# Fitting a nanobody to a Vagococcus phage protein

Here is our target, a phage protein from Vagococcus: MNKTVEKISDTQMMRCVLPVILKEKFPKGATFEELWDELFKDKKLAKVMINSKKEKRLGLLQGLSNRIKDGKEENLMIIKKEDGKNYFMYFDDSLEKQIKLTENYLSSVKNINFDKDTKFEKVKEDLLKEQKTLIKKLEEVNQKLQLSDVDKKSD

And here is the nanobody we begin with: QVQLVESGGGLVQAGGSLRLSCAASGAIDILDLMTWFRQAPGKEREFVAAVLWDGPTATYLPSVKGRFTISRDNAKNTVYLQMSSLKPEDTAVYYCGGLALSERPGGEAYIYWGQGTQVTVSS

In silico complex, binder last:
């Protein structure tokens, strides 16, 4: 009847906690293992993060991860980096988020190797042409926003 | 055993400012993180901002970054949401929330809500 307190799901809890940890400790993003280890340092969170058999609750971030992949969390992103791992990232600026997505896409295209990794030279040429267009658009956006590439991310 | 009471809402013209307050009382030592959510008619509650009870780090919804600031005054056990450059789309009931984590293994976590305070931004 009086609903001033409610049990919080794992997903709801992580929606509140994860952005703070990412902003404070992992401004360049964190893997699941890195997040787990950092969260586990907090005495209260550590107790919630294990089950009654003292085993790790490995599904703790599953609900939030699904919401991020569905685009339901404006301030969070998951990016797969060159090491093949998924990184959780926090953004409180929509434009910074779009810039980071574009940069990550361009990096993945630049790593295509004609001699080893592609059988279709025409398709690769078309992708490289598209890449040049996207780089030009990104530079125009950065210039209008007067963004410094690397130095502003430290704030 | 925790009570959260919001105040400071009201009617304001677009571009205006308001400061919301959330006064905490009772067994407040159990609170780990304070948050603001908002709910417009016919919509689900939306995260707005959060701050750790004992730390300086604050997080925000991207659409309010630079316009809203969450802060706390531990001497008064009060959390604030300073809102500026208000837009009609900020119209909603704003809810203060307090996250309390269990201290026993495998225990559950809870969130305490205030009653809400209405913010209406006219165009």

Let's walk around the site. The nanobody's CDR3 loop runs along a target strand, making backbone hydrogen bonds to Glu6 and Ile8. CDR3 and CDR1 also reach a largely helical patch around target Met13, Cys16, Lys44 and Leu45. CDR2 and the neighboring framework cover target Val20, Lys23, Tyr90 and Asp92. Both chains are numbered sequentially, with no antibody scheme.

Every structure and binding effect here comes from computation, not measurement. We compare each mutant with its parent, the best design so far.

## Glu108→Thr + Tyr110→Trp + Tyr112→Asp

We start in CDR3. Glu108 forms a salt bridge with target Lys7, Tyr110 lies across target Val5, Glu6 and Lys7, and Tyr112 rests on that same valine.

The calculation strongly disfavors this mutant, and no reliable bound arrangement emerges. Losing a charge pair while reshaping the strand's aromatic cover may be responsible, but we cannot separate the mutations.

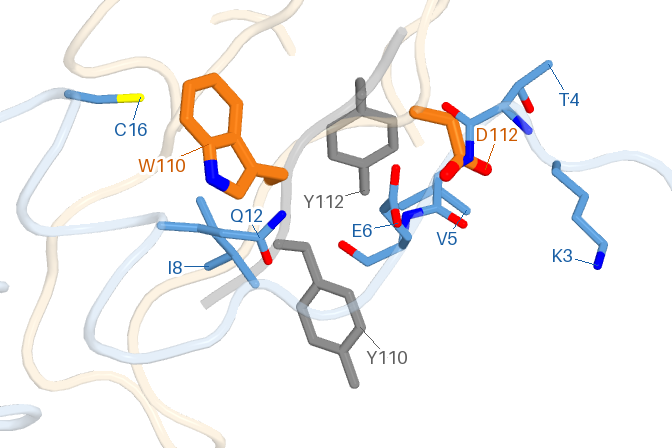
Tyr110→Trp and Tyr112→Asp, overlaid on the parent's pose near target Val5, Glu6 and Ile8, with old side chains gray, new ones orange and target residues blue. Dashes in these pictures mark polar contacts in a single prediction; the description keeps to bonds found in a majority of the models.

## Leu99→Gly

Leu99, at the base of CDR3, sits against target Ile8.

With glycine here, the nanobody is predicted to bind far more weakly and cannot be placed with confidence. Removing the side chain probably leaves a hydrophobic gap, loosens the loop, or both.

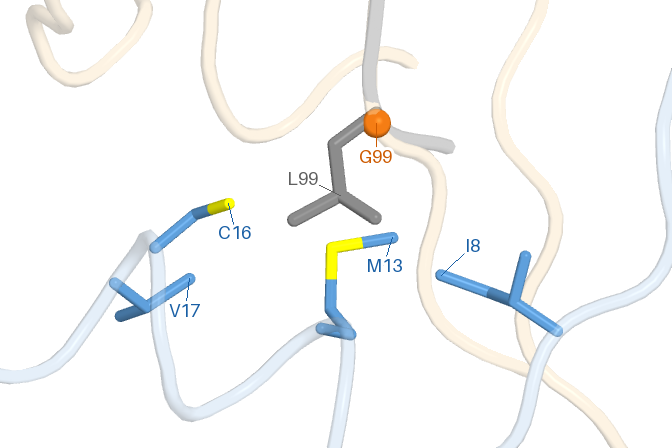
Leu99→Gly beside target Ile8, Met13, Cys16 and Val17.

## Asp29→Ser

Over in CDR1, Asp29 only grazes target Lys44.

Predicted binding is essentially unchanged, so we keep the parent. Serine finds no lasting contact, and the aspartate side chain apparently contributes little.

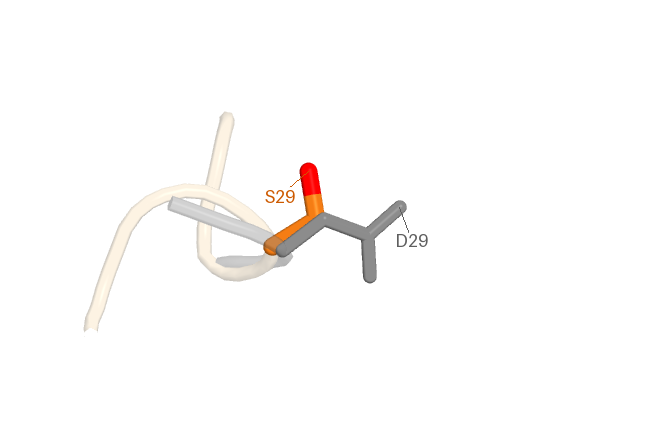
Asp29→Ser, with no target residue near enough to draw.

## Met34→Val + Leu101→Phe + Glu103→Ser

Met34 in CDR1 has no regular partner on the target. In CDR3, Leu101 touches target Met13, Lys44 and Leu45, while Glu103 makes a salt bridge to target Lys44 and a backbone hydrogen bond to Lys47.

This combination is favored by the calculation and becomes the parent. Phe101 keeps leucine's partners and adds target Val17, while Val34 and Ser103 make no consistent contact. Binder Ala109 settles against target Ile8 and Met13, though binder Gly106 loses its hydrogen bond to target Lys47. Broader hydrophobic contact may outweigh the lost polar bonds, but no single mutation can take the credit.

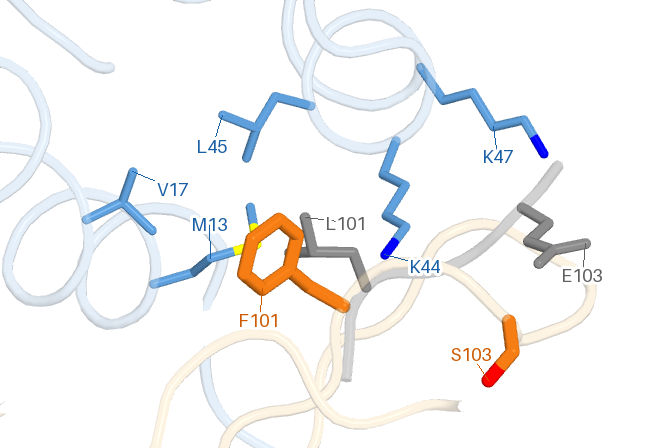
Leu101→Phe and Glu103→Ser with target Met13, Val17, Lys44, Leu45 and Lys47.

## Ala58→Ser + Thr59→Ser + Ser102→Thr

In CDR2, Ala58 makes a backbone hydrogen bond to target Lys23, and Thr59 nestles among target Pro19, Val20, Lys23 and Tyr90. Ser102 in CDR3 touches target Lys44.

The mutant is predicted to bind much worse. Positions 58 and 102 keep their contacts, but Ser59 loses target Lys23, and binder Phe101 loses target Lys44. Threonine's methyl group may fill a useful space at 59, although the other mutations could share the blame.

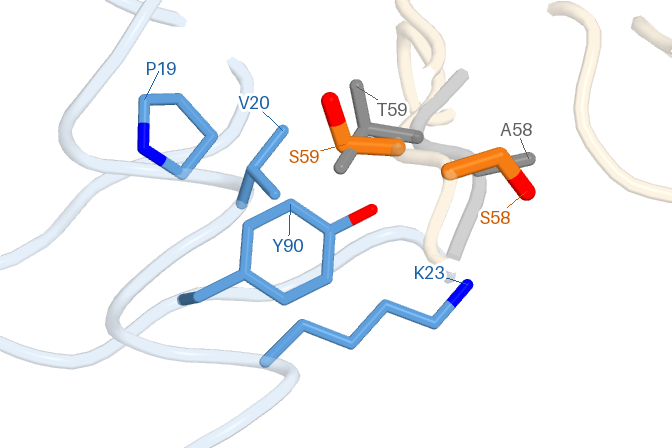
Thr59→Ser and Ala58→Ser against target Pro19, Val20, Lys23 and Tyr90.

## Leu52→Gly + Gly107→Ser + Tyr112→Ile

Leu52 in CDR2 covers target Val20. In CDR3, Gly107 skims target Asp10 and Val48, and Tyr112 leans on target Val5.

Here the prediction is weaker binding. Gly52 and Ile112 now hardly reach their valines, Ser107 makes only glancing contact, and binder Asp32 loses its salt bridge to target Lys44. Poorer cover for target Val20 and Val5 is a plausible cause.

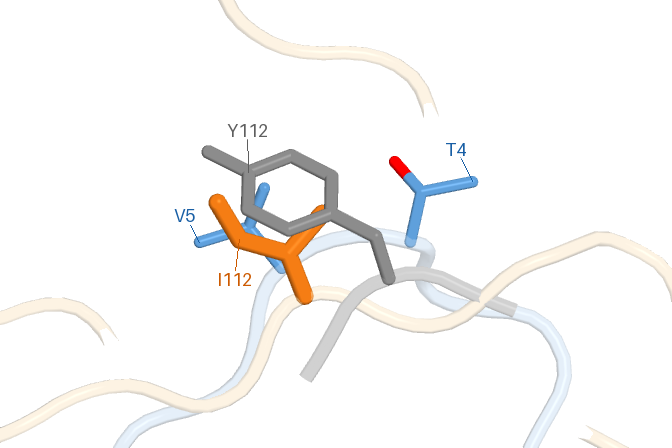
Tyr112→Ile next to target Thr4 and Val5.

## Phe101→Ser

Now take Phe101 alone, the CDR3 ring spanning target Met13, Val17, Lys44 and Leu45.

Serine is heavily disfavored by the calculation. Of those partners, it retains only Met13. We can infer that this mostly greasy patch needs more than a small polar side chain offers.

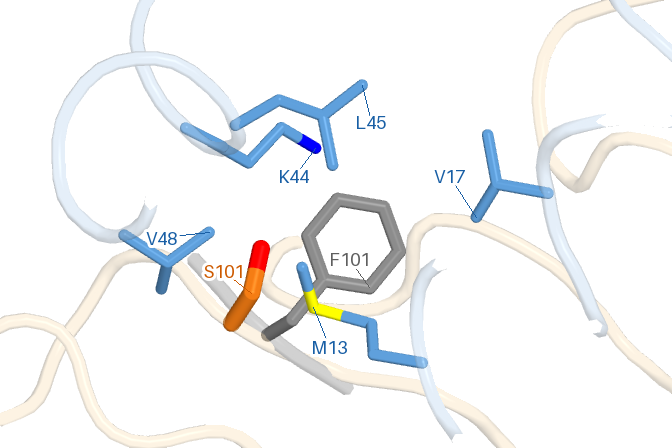
Phe101→Ser among target Met13, Val17, Lys44, Leu45 and Val48.

## Gly107→Leu + Glu108→Ala + Ile111→Leu

Further along CDR3, Gly107 brushes target Asp10 and Val48, and Glu108 pairs with target Lys7. Ile111 bonds backbone to backbone with target Glu6 and contacts both it and Ile8.

Predicted binding falls sharply, leaving no trustworthy complex to inspect. Perhaps the loop needs glycine's flexibility, or isoleucine's branched shape, which suits strands.

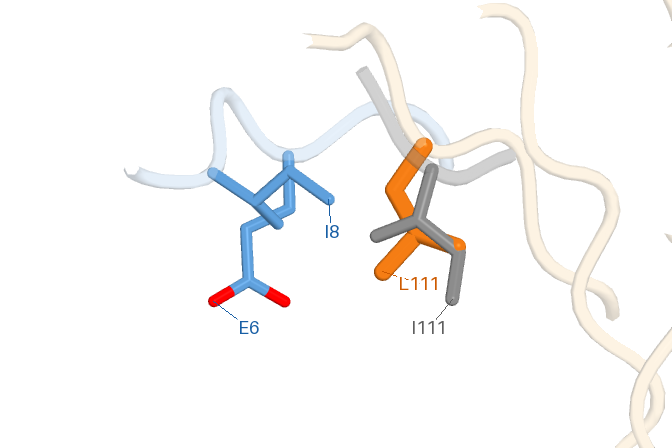
Ile111→Leu, overlaid on the parent's pose beside target Glu6 and Ile8.

## Asp32→Ser + Leu99→Tyr

Asp32 in CDR1 holds a salt bridge with target Lys44, and Leu99 in this parent touches target Ile8 and Cys16.

The pair is predicted to bind far worse. Ser32 gives up the bridge, Tyr99 trades target Ile8 for Met13, and CDR2 loses hydrogen bonds to target Lys23 and Glu24. Those distant losses suggest that the bulky ring may shift the whole nanobody.

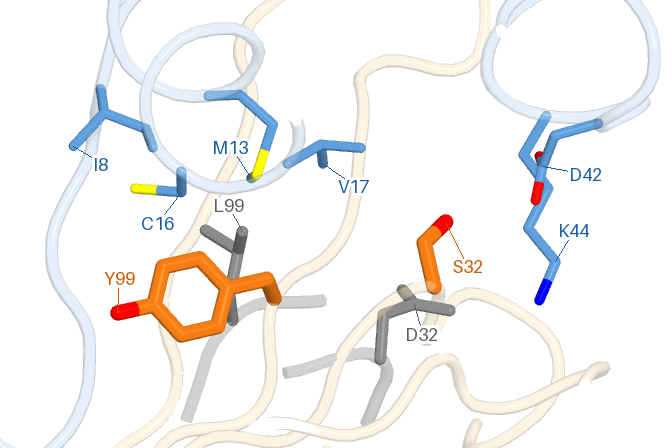
Leu99→Tyr and Asp32→Ser with target Ile8, Met13, Cys16, Val17, Asp42 and Lys44.

## Ile111→Phe

We return to Ile111, which lies against target Glu6 and Ile8.

The calculation disfavors phenylalanine. The backbone hydrogen bond and the Ile8 contact survive, but the packing against Glu6 goes. A compact, branched side chain seems to fit this strand better than a flat ring.

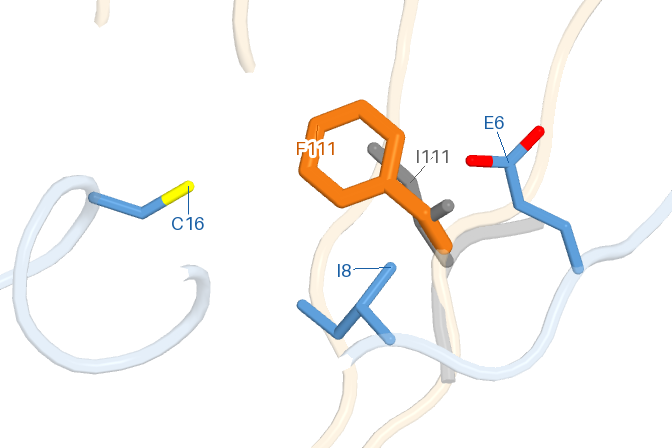
Ile111→Phe near target Glu6, Ile8 and Cys16.

## Arg104→Gly

Arg104, in the middle of CDR3, has no persistent contact with the target.

This mutant is predicted to bind more tightly, and we carry it forward. Glycine has no partner either, and binder Glu108 even loses its salt bridge to target Lys7, so the contacts don't explain the gain. Possibly glycine eases the bend of the loop.

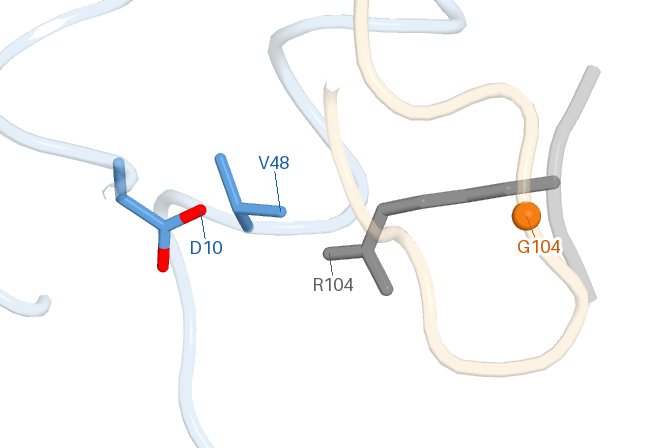
Arg104→Gly with target Asp10 and Val48.

## Phe101→Leu + Tyr112→His

Phe101 still covers target Met13, Val17, Lys44 and Leu45, and Tyr112 still meets target Val5.

The calculation finds little difference, and the parent stays. Leu101 gives up only Val17, His112 keeps Val5, and binder Glu108 regains its salt bridge. Unless the effects cancel, leucine seems hydrophobic and large enough for position 101.

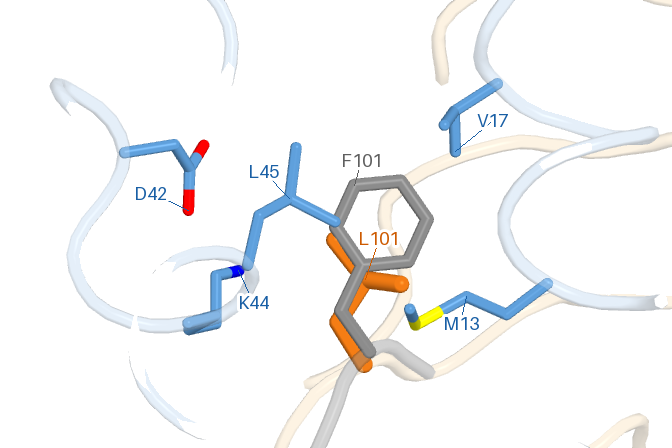
Phe101→Leu among target Met13, Val17, Asp42, Lys44 and Leu45.

## Tyr112→Trp

What about a larger ring where Tyr112 touches target Val5?

Predicted binding stays about level, so tyrosine remains. Tryptophan touches the same valine, and its extra surface appears to find nothing more to cover.

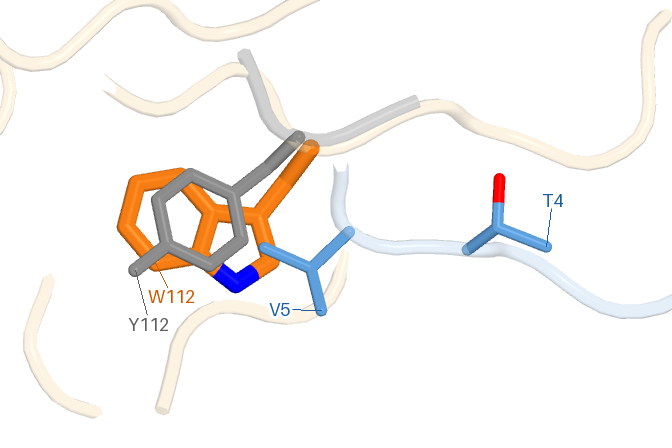
Tyr112→Trp beside target Thr4 and Val5.

## Asp32→Tyr + Pro105→Ala

Asp32 is paired with target Lys44, while Pro105 in CDR3 has no stable contact in this parent.

The mutant is predicted to bind better and takes over as parent. Tyr32 lies against target Val17, Asp42 and Leu45, and Ala105 stays unengaged. Target Lys44 finds new binder partners: a salt bridge with Asp54 and backbone hydrogen bonds with Asp29 and Leu31. Binder Leu99 and Phe101 lose some contact. The ring probably covers hydrophobic surface while the lysine stays satisfied, though removing proline may also help.

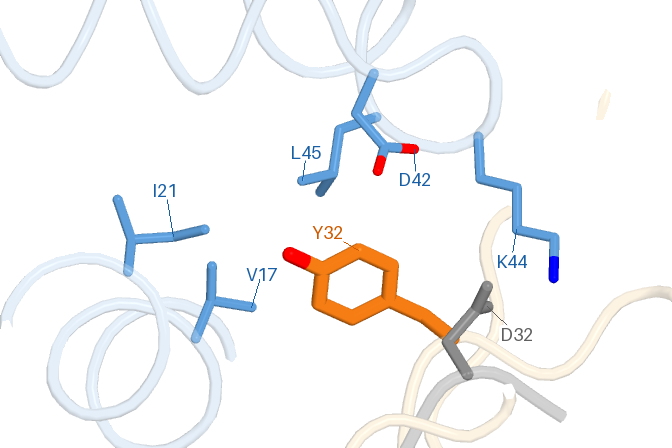
Asp32→Tyr with target Val17, Ile21, Asp42, Lys44 and Leu45.

## Leu33→Ile + Thr57→Asn + Gly107→Met

Leu33 in CDR1 touches target Cys16, Thr57 in CDR2 sits on target Val20, Lys23 and Glu24, and Gly107 in CDR3 skirts target Lys47 and Val48.

Much weaker binding is predicted. Ile33 moves to target Val17, Met107 reaches target Asn51, and Asn57 keeps only faint contact with the helix. Loosening CDR2 there is one likely cost, but all three loops have changed.

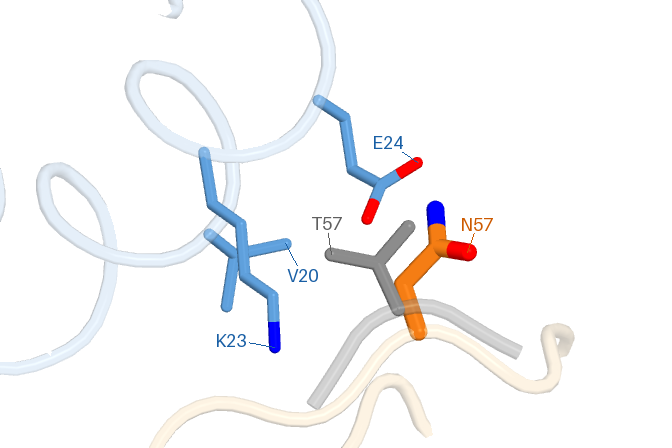
Thr57→Asn facing target Val20, Lys23 and Glu24.

## Tyr32→Lys + Asp54→Leu + Glu108→Asp

Tyr32 covers target Val17, Asp42 and Leu45. Asp54 in CDR2 pairs with target Lys44, and Glu108 with target Lys7.

This set is disfavored by a wide margin in the calculation. Asp108 preserves its bridge. Lys32 gains one to target Asp42 but abandons the hydrophobic contacts, Leu54 finds no partner, and the CDR1 hydrogen bonds to target Lys44 disappear. The new charge pair apparently cannot repay those losses.

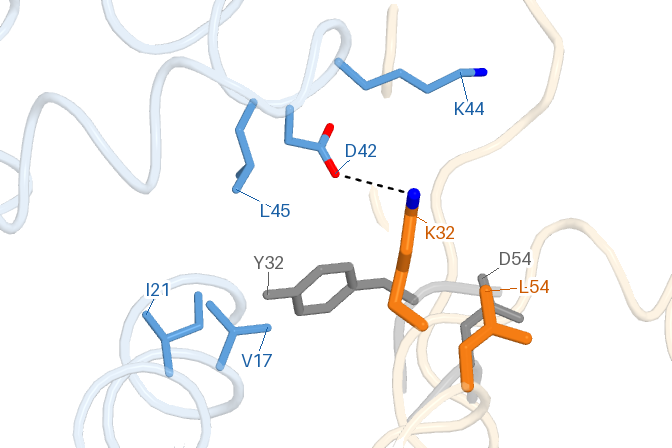
Tyr32→Lys and Asp54→Leu near target Val17, Ile21, Asp42, Lys44 and Leu45.

## What this target wants

Our best design carries Asp32→Tyr + Met34→Val + Leu101→Phe + Glu103→Ser + Arg104→Gly + Pro105→Ala. It is predicted to bind far better than the starting nanobody, with a confidently modelled interface.

Here is its sequence: QVQLVESGGGLVQAGGSLRLSCAASGAIDILYLVTWFRQAPGKEREFVAAVLWDGPTATYLPSVKGRFTISRDNAKNTVYLQMSSLKPEDTAVYYCGGLAFSSGAGGEAYIYWGQGTQVTVSS

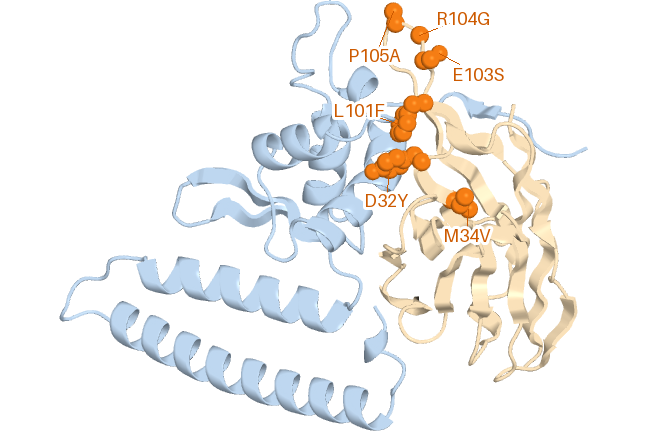
The whole final complex, with the target pale blue, the binder pale orange and side chains that differ from the start as orange spheres.

So what do the predictions favor? Along the target's strand, they favor backbone pairing from binder positions 109 and 111, with isoleucine at 111 and a ring at 112, where tyrosine, tryptophan and apparently histidine all serve.

Over target Met13, Val17 and Leu45, they favor hydrophobic bulk: phenylalanine or leucine at binder position 101 and, in the combination tested, tyrosine at 32. Target Lys44 is accommodated by binder Asp54 and the CDR1 backbone. Within CDR3, glycine is preferred to arginine at 104, and leucine fares best of the residues tried at 99.

Around target Val20 and Lys23, they favor keeping binder Leu52, Thr57 and Thr59, though that evidence comes from combined mutations.

The predictions argue against stripping down the side chains at 99 or 101, putting phenylalanine at 111, or giving up hydrophobic cover for the sake of a salt bridge.